Biochemist: Which surface does the binder cover? The target is a transcriptional regulator from an unclassified Microbacterium, possibly just one domain of it, and the design is an 85-residue minibinder.

Target: MSRAESTDPVARLNDTFAPSVAFGLMAVLNDGADLEVETLRRIFPGDADGLRDAIRRLEAQRFVVVDRRLLRATGGDWVRTTPKGRAAFAAHLAALREIAWADEG

Starting design: DIKLVLKHFEEFAEILLKGEDNPPEERALLREIAAEIKEIISDRSRNKADIRKELKEIAKKMKKYSPYSDAGKAFYVFFYSIFFA

A model of the two together, with the target as the first chain:
């Protein structure tokens, strides 16, 4: 039986994107733009640990690249998505869309 | 469950509303949308067809607003992508 025909779309969600900050990071970076971590802190204020954790988790999955330069050891890092990350996020969004409209009457 | 997905967007909007440099018009729009989403989530009398209709009206409001900050654009694009085909 095809996974797409009988599989609950909740099962197709990617846990990496479950935290709101991780979801928001992928959403903001989706255009392929590089953003400084400092810019991301202004967008997602009040939870520096959460932001750092989200970036690390996305990087560990190779969904983002963090460009760290020696001359920018303090908050100067830049973040961008990868093709793998954008594809995984698109699949996650497709699952969310299916959840939203399940049991269409 | 559509309310599960809506709770995700409520939380996203709340994070963005804490942003310091959101344009005032964008902040007002996000606040209005967050309030509408909260009302939909909390109202047990709304059926799925009514919720759909309300979400399309929200999407129309977002479509008319411009320009977006990076954060507001993200919210708009992904709200549309999930709810407005």
């Amino acid at each position: 039986m095809s996974r797409a025909e009988s599989t609950d779309p909740v099962a197709r969600l990617n846990d990496t994107f479950a935290p709101s900050v991780a979801f928001g990071l992928m959403a903001v970076l989706n255009d392929g733009a590089d953003l400084e971590v400092e810019t991301l802190r202004r967008i997602f204020p009040g939870d520096a640990d959460g932001l750092r954790d989200a970036i690390r988790r996305l990087e560990a999955q190779r969904f983002v690249v963090v460009d760290r330069r020696l001359l920018r050891a303090t908050g100067g890092d830049w973040v961008r998505t990868t093709p793998k990350g954008r594809a995984a996020f698109a699949a996650h969004l497709a699952a969310l869309r299916e959840i939203a409209w399940a049991d269409e009457g | 469950d559509i309310k599960l997905v809506l709770k995700h967007f409520e939380e996203f909007a709340e994070i963005l509303l804490k942003g310091e440099d959101n344009p005032p018009e964008e902040r007002a729009l996000l606040r209005e949308i967050a309030a509408e989403i909260k009302e939909i989530i909390s109202d047990r009398s709304r059926n799925k067809a009514d919720i759909r209709k309300e979400l399309k009206e929200i999407a129309k409001k977002m479509k008319k607003y411009s320009p977006y900050s990076d954060a507001g654009k993200a919210f708009y694009v992904f709200f549309y992508s999930i709810f407005f085909a």

Structural biologist: It covers a largely hydrophobic, helical surface, including target S20 to V28, R42 to F44, and L93 to W101. The binder mainly uses helices 1 and 4. All structures and binding changes here are model predictions, not observations. Each step mutates the baseline, the best binder so far.

Biochemist: We begin with E11G+S81E. E11 grazes target S20, and S81 grazes target L93 and R97. What happens?

Structural biologist: The pair is predicted to stabilize the complex and becomes the baseline. Both positions still make only light contact, but binder V5 and H8 now pack on target L96, and H8 hydrogen-bonds to target H92. Helix 1 may sit better, through either mutation.

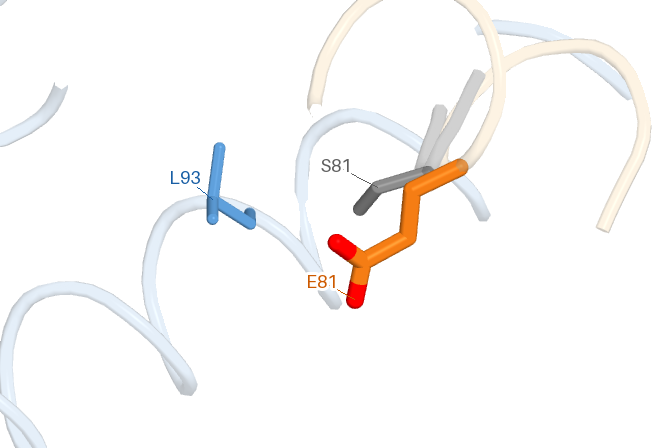
S81E beside target L93, with the old side chain gray, the new one orange and target residues blue, as in all close-ups. Each close-up shows one of several predicted models, with close polar atoms joined by dashes; the text goes by what most predictions agree on, which may be fewer bonds.

Biochemist: What about R52I+A71W? R52 packs on target W101, while A71 brushes target V28 and I43.

Structural biologist: That design is predicted to bind far more weakly. I52 still meets W101, but W71 only skims I43, and binder E20 loses its backbone hydrogen bond to target R42. The bulky tryptophan may displace that loop.

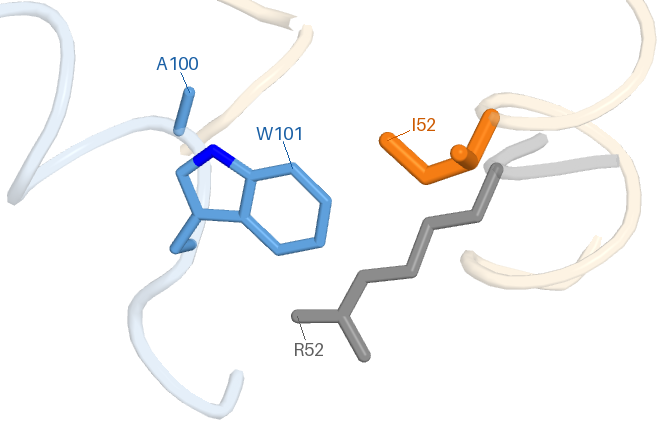
R52I with target A100 and W101.

Biochemist: Then V5L+E20L, where V5 rests on target L96, I99 and A100, and E20 makes that backbone bond.

Structural biologist: Together they are predicted to destabilize the complex severely. No reliable binding arrangement emerges, leaving no contacts to interpret. Leucine may be too long for valine's niche, or may suit the loop poorly.

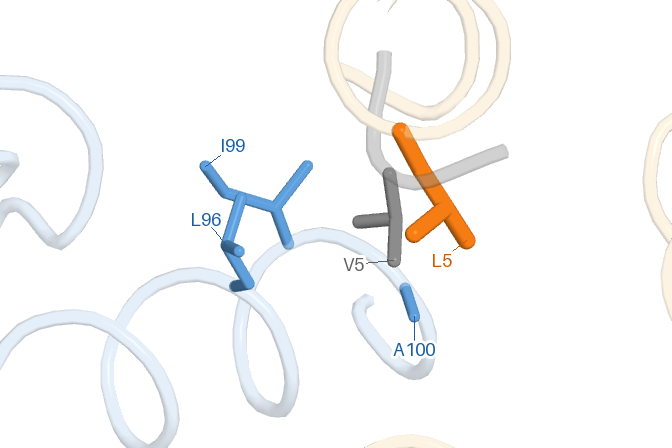
V5L against target L96, I99 and A100.

Biochemist: How does D1N+L4T fare? D1 barely reaches target I99, and L4 packs against it.

Structural biologist: It is predicted to bind more weakly. N1 stays peripheral, T4 has no stable target contact, and the hydrogen bonds to target H92 and R42 disappear. Despite new contacts at target W101, the smaller, polar threonine may loosen helix 1.

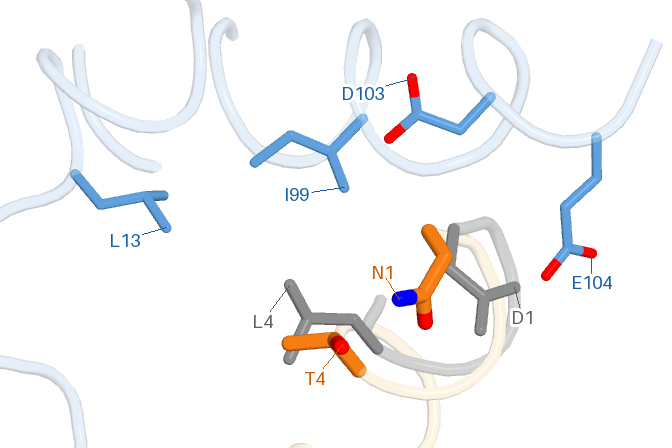
D1N+L4T near target L13, I99, D103 and E104.

Biochemist: And I15L+I82V? I15 lies on target S20, V21 and F44. I82 packs on target L96, its backbone bonding to target W101.

Structural biologist: This version is predicted to bind more tightly, so both mutations carry forward. L15 keeps the same partners, V82 packs on target L93 and L96, and binder E20 gains packing on target P45. These modest reshapings probably improve the hydrophobic fit, though their contributions are inseparable.

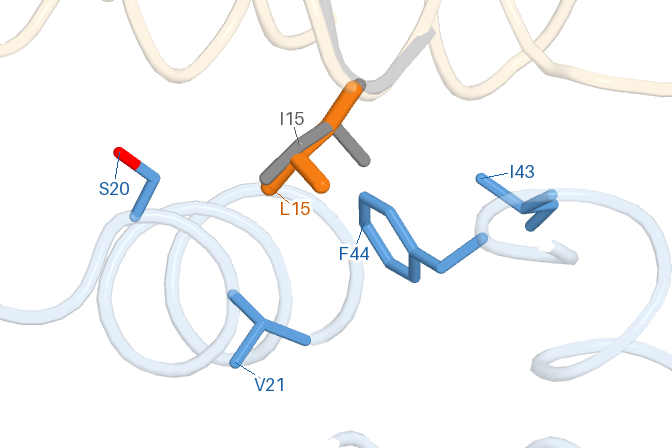
I15L among target S20, V21, I43 and F44.

Biochemist: Next is K48I+A71K. K48 lies against target W101, and A71 is still just short of packing on target V28 and I43.

Structural biologist: The combination is predicted to destabilize the complex. I48 packs on target D103 instead, and K71 on I43. That puts a hydrocarbon beside an acid and a charge beside a hydrocarbon, both plausible mismatches.

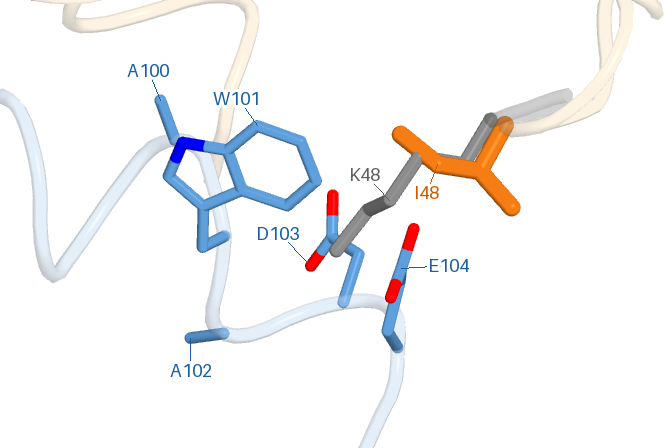
K48I beside target A100 through E104.

Biochemist: Suppose we take A71V+V82A, with A71 as before and V82 on target L93 and L96.

Structural biologist: The design is predicted to bind much more weakly. V71 does pack on target V28 and I43, but A82 hardly reaches its neighbors, and the hydrogen bond to target H92 goes. Alanine probably leaves the leucine patch underfilled.

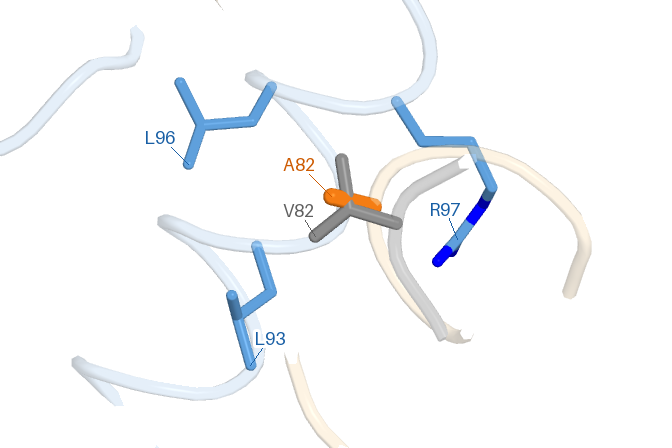
V82A with target L93, L96 and R97.

Biochemist: What of V5N+E81N? V5 sits on target L96, I99 and A100. In this baseline, E81 forms a salt bridge and a backbone hydrogen bond with target R97.

Structural biologist: These are predicted to destabilize the complex greatly, and the binder's placement becomes uncertain. An amide is likely costly in valine's nonpolar niche, and neutral N81 cannot form a salt bridge.

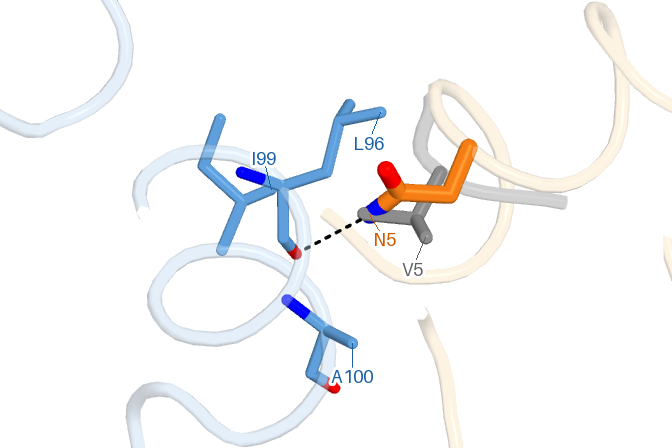
V5N facing target L96, I99 and A100.

Biochemist: Now L4A+A74F. L4 lightly touches target V10, L13 and I99, and A74 packs on target A27 and V28.

Structural biologist: This pair is predicted to bind far more weakly, with no trustworthy docked structure. My inference is that the helices approach too closely at binder position 74 to admit a ring, although trimming L4 could contribute.

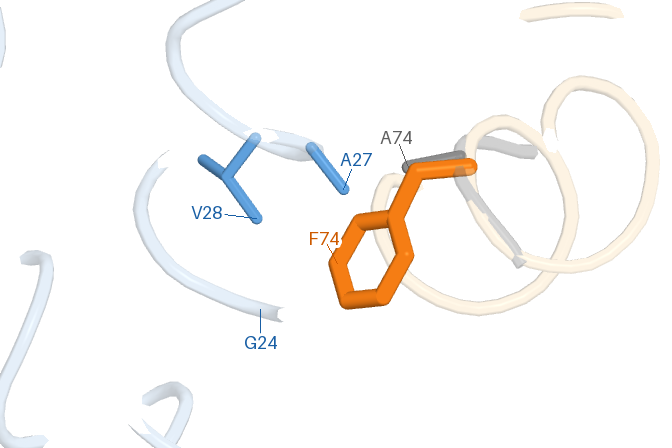
A74F opposite target G24, A27 and V28.

Biochemist: F78Y+F83Y adds hydroxyls. F78 contacts target A27, N30, F89 and L93. F83 packs on target A100, with a backbone bond to target W101.

Structural biologist: They are predicted to destabilize the complex substantially. Y78 retains its partners and even hydrogen-bonds to N30, but Y83 loses the W101 bond, and binder V82 leaves L93. Accommodating the hydroxyls may cost more than the new bond repays.

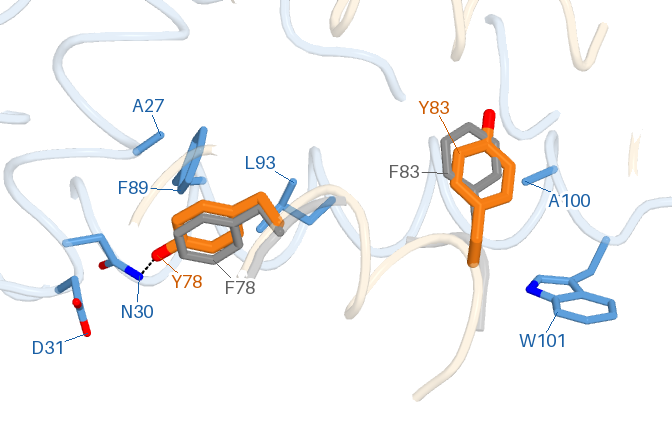
F78Y+F83Y with target A27, N30, D31, F89, L93, A100 and W101.

Biochemist: How about R52I+F78N, with R52 on target W101 and F78 in that same pocket?

Structural biologist: The result is predicted to bind more weakly. I52 keeps W101, while N78 holds target A27 and F89 but loses N30 and L93. A short polar group probably fills the pocket poorly, though R52I may share the cost.

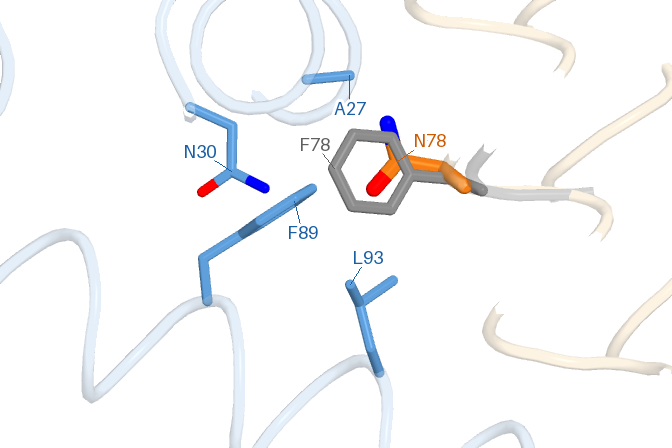
F78N among target A27, N30, F89 and L93.

Biochemist: And K48R+F78A? K48 packs on target W101, and F78 again spans target A27, N30, F89 and L93.

Structural biologist: This step is predicted to destabilize the complex. R48 adds a hydrogen bond to W101's backbone and packing on target D103, but A78 merely grazes target F23. The emptied pocket likely outweighs those gains.

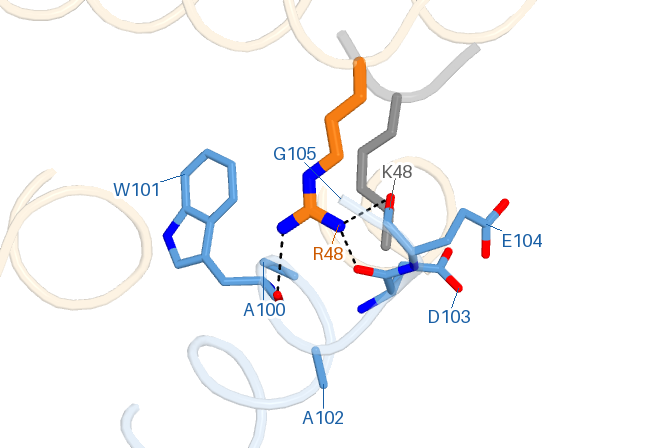
K48R alongside target A100 through G105.

Biochemist: Consider E81Y+V82Y. E81 pairs with target R97, and V82 covers target L93 and L96.

Structural biologist: That binder is predicted to bind much more weakly, and it cannot be placed with confidence. Adjacent tyrosines may crowd the target helix, besides removing the charge pair.

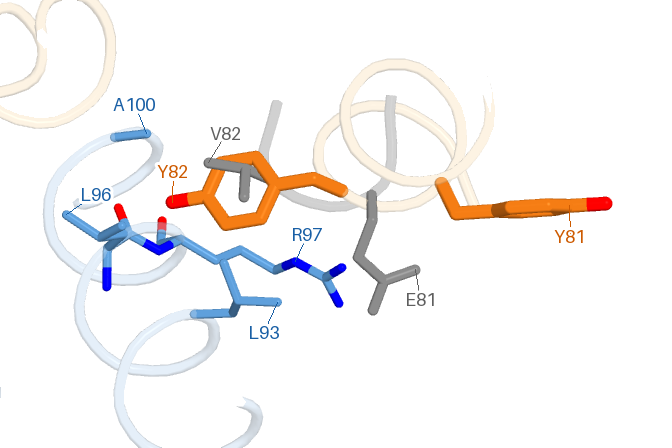
E81Y+V82Y near target L93, L96, R97 and A100.

Biochemist: Then comes L16E+A74E. L16 skims target I43 and F44, and A74 sits against target A27 and V28.

Structural biologist: The mutations are predicted to destabilize the complex strongly. E16 only brushes I43. E74 still packs, but brings its negative charge near target D31, and binder E20 loses its contacts. Repulsion and acids on nonpolar surfaces are likely culprits.

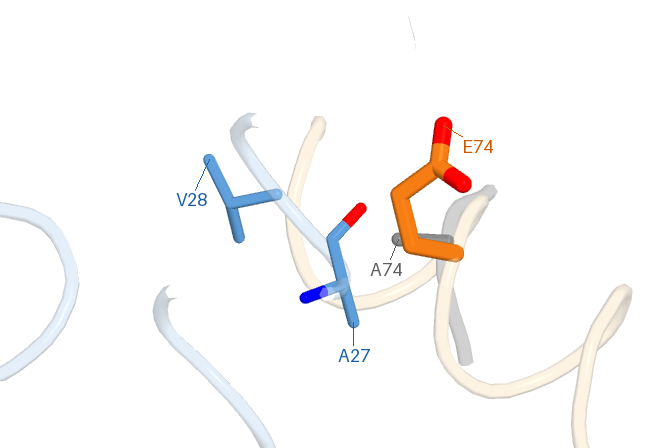
A74E against target A27 and V28.

Biochemist: What does D1S+R52F do? D1 is at the fringe of target I99, and R52 packs on target W101.

Structural biologist: It is predicted to stabilize the complex, making it the new baseline. S1 remains marginal, while F52 packs on both target A100 and W101. The broad ring probably covers this patch better than arginine or isoleucine, though D1S may also help.

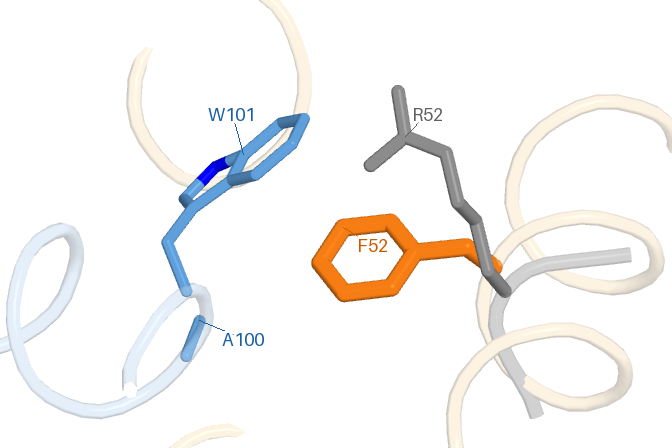
R52F with target A100 and W101.

Biochemist: Next, F12E+E81R. F12 lies across target F23, G24 and A27, and E81 now only grazes target L93 and R97.

Structural biologist: The design is predicted to bind far more weakly. E12 packs on target S20 and F23, R81 makes a backbone bond with R97, and binder H8 loses target H92 and L96. An acid on this hydrophobic face may unseat helix 1, and neighboring arginines could repel.

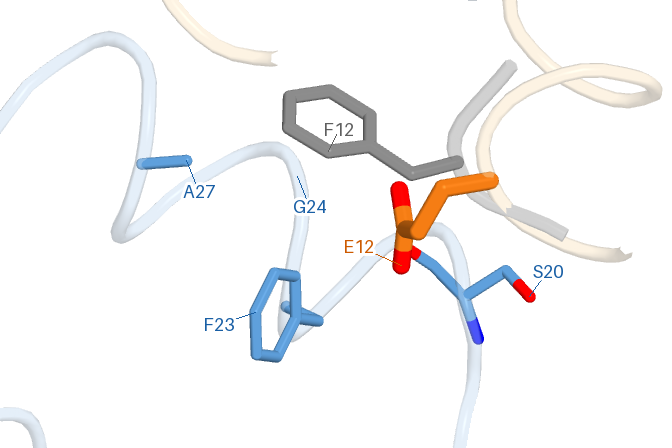
F12E near target S20, F23, G24 and A27.

Biochemist: And K18E+F84L? K18 packs on target P45, while F84 scarcely touches target R97.

Structural biologist: Predicted binding is essentially unchanged, so the baseline stays. E18 still packs on P45, and L84 remains peripheral. The contact with proline probably uses the side chain's carbon stem, whichever charge it carries.

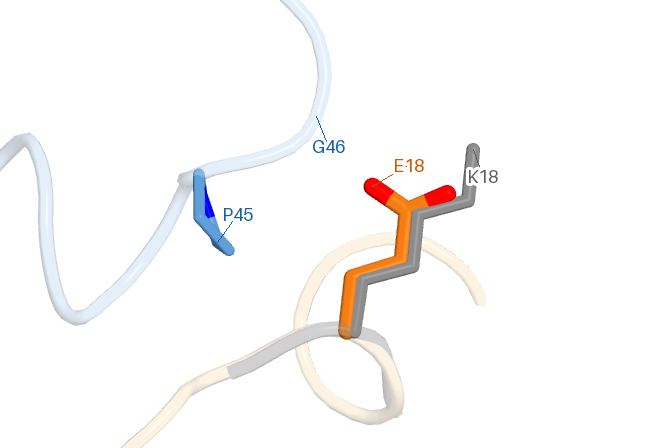
K18E beside target P45 and G46.

Biochemist: What about F12L+F78L? F12 covers target F23, G24 and A27, and F78 meets target A27, N30, F89 and L93.

Structural biologist: The complex is predicted to be about as stable as before, and neither mutation is kept. L12 retains only F23, L78 loses just N30, and binder L16 gains packing on target F44. Sizable hydrophobic groups seem sufficient here, even without rings.

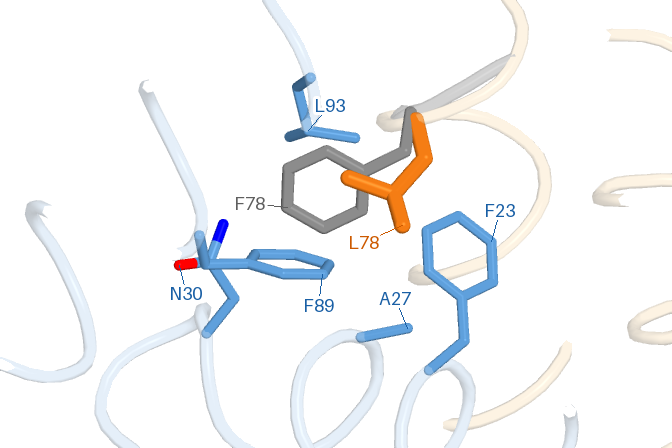
F78L among target F23, A27, N30, F89 and L93.

Biochemist: Take E81K+V82I. E81 lightly touches target L93 and R97, while V82 packs on target L93 and L96 and makes a backbone bond to R97.

Structural biologist: The pair is predicted to bind more weakly. K81 gains a backbone bond to R97, and I82 adds packing there and a bond to target W101, which binder F83 loses. The contacts don't explain the decline, but lysine near arginine might.

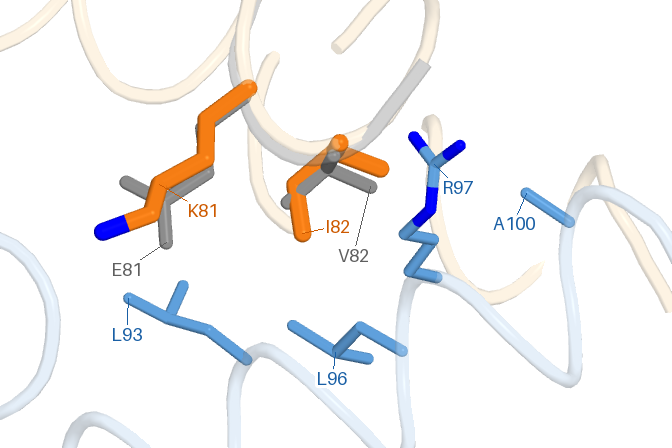
E81K+V82I with target L93, L96, R97 and A100.

Biochemist: Which design is best overall?

Structural biologist: The one carrying D1S+E11G+I15L+R52F+S81E+I82V. It is predicted to bind far more tightly than the start, with a confidently modelled interface.

Final design: SIKLVLKHFEGFAELLLKGEDNPPEERALLREIAAEIKEIISDRSRNKADIFKELKEIAKKMKKYSPYSDAGKAFYVFFYEVFFA

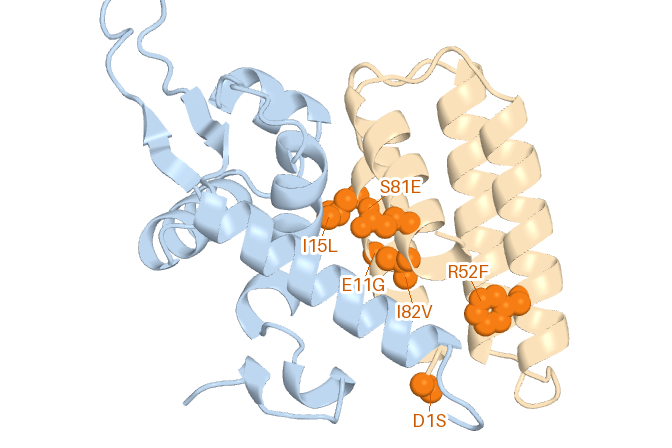
The final complex, with the target pale blue, the binder pale orange and side chains that differ from the start as orange spheres.

Biochemist: So what does this target want from a binder?

Structural biologist: The predictions favor well-sized hydrophobic side chains, although paired mutations leave individual preferences tentative. On binder helix 1, that means valine at 5 against target L96, I99 and A100, phenylalanine or leucine at 12 against target F23, and leucine at 15 against target V21 and F44. On helix 4, they favor alanine at 74, phenylalanine or leucine at 78, and valine at 82, together covering target A27, V28, F89, L93 and L96. Phenylalanines at binder 52 and 83 cover the patch around target A100 and W101.

Polar contacts complete the interface: binder H8 with target H92, and binder E20 and D21 with target R42. Glutamate is favored at binder 81, near target R97. The predictions argue against charges on the hydrophobic face, bulky replacements at binder 71, 74 or 82, and shrinking 78 or 82 to alanine. An extra hydrogen bond is no assurance of tighter predicted binding if packing suffers.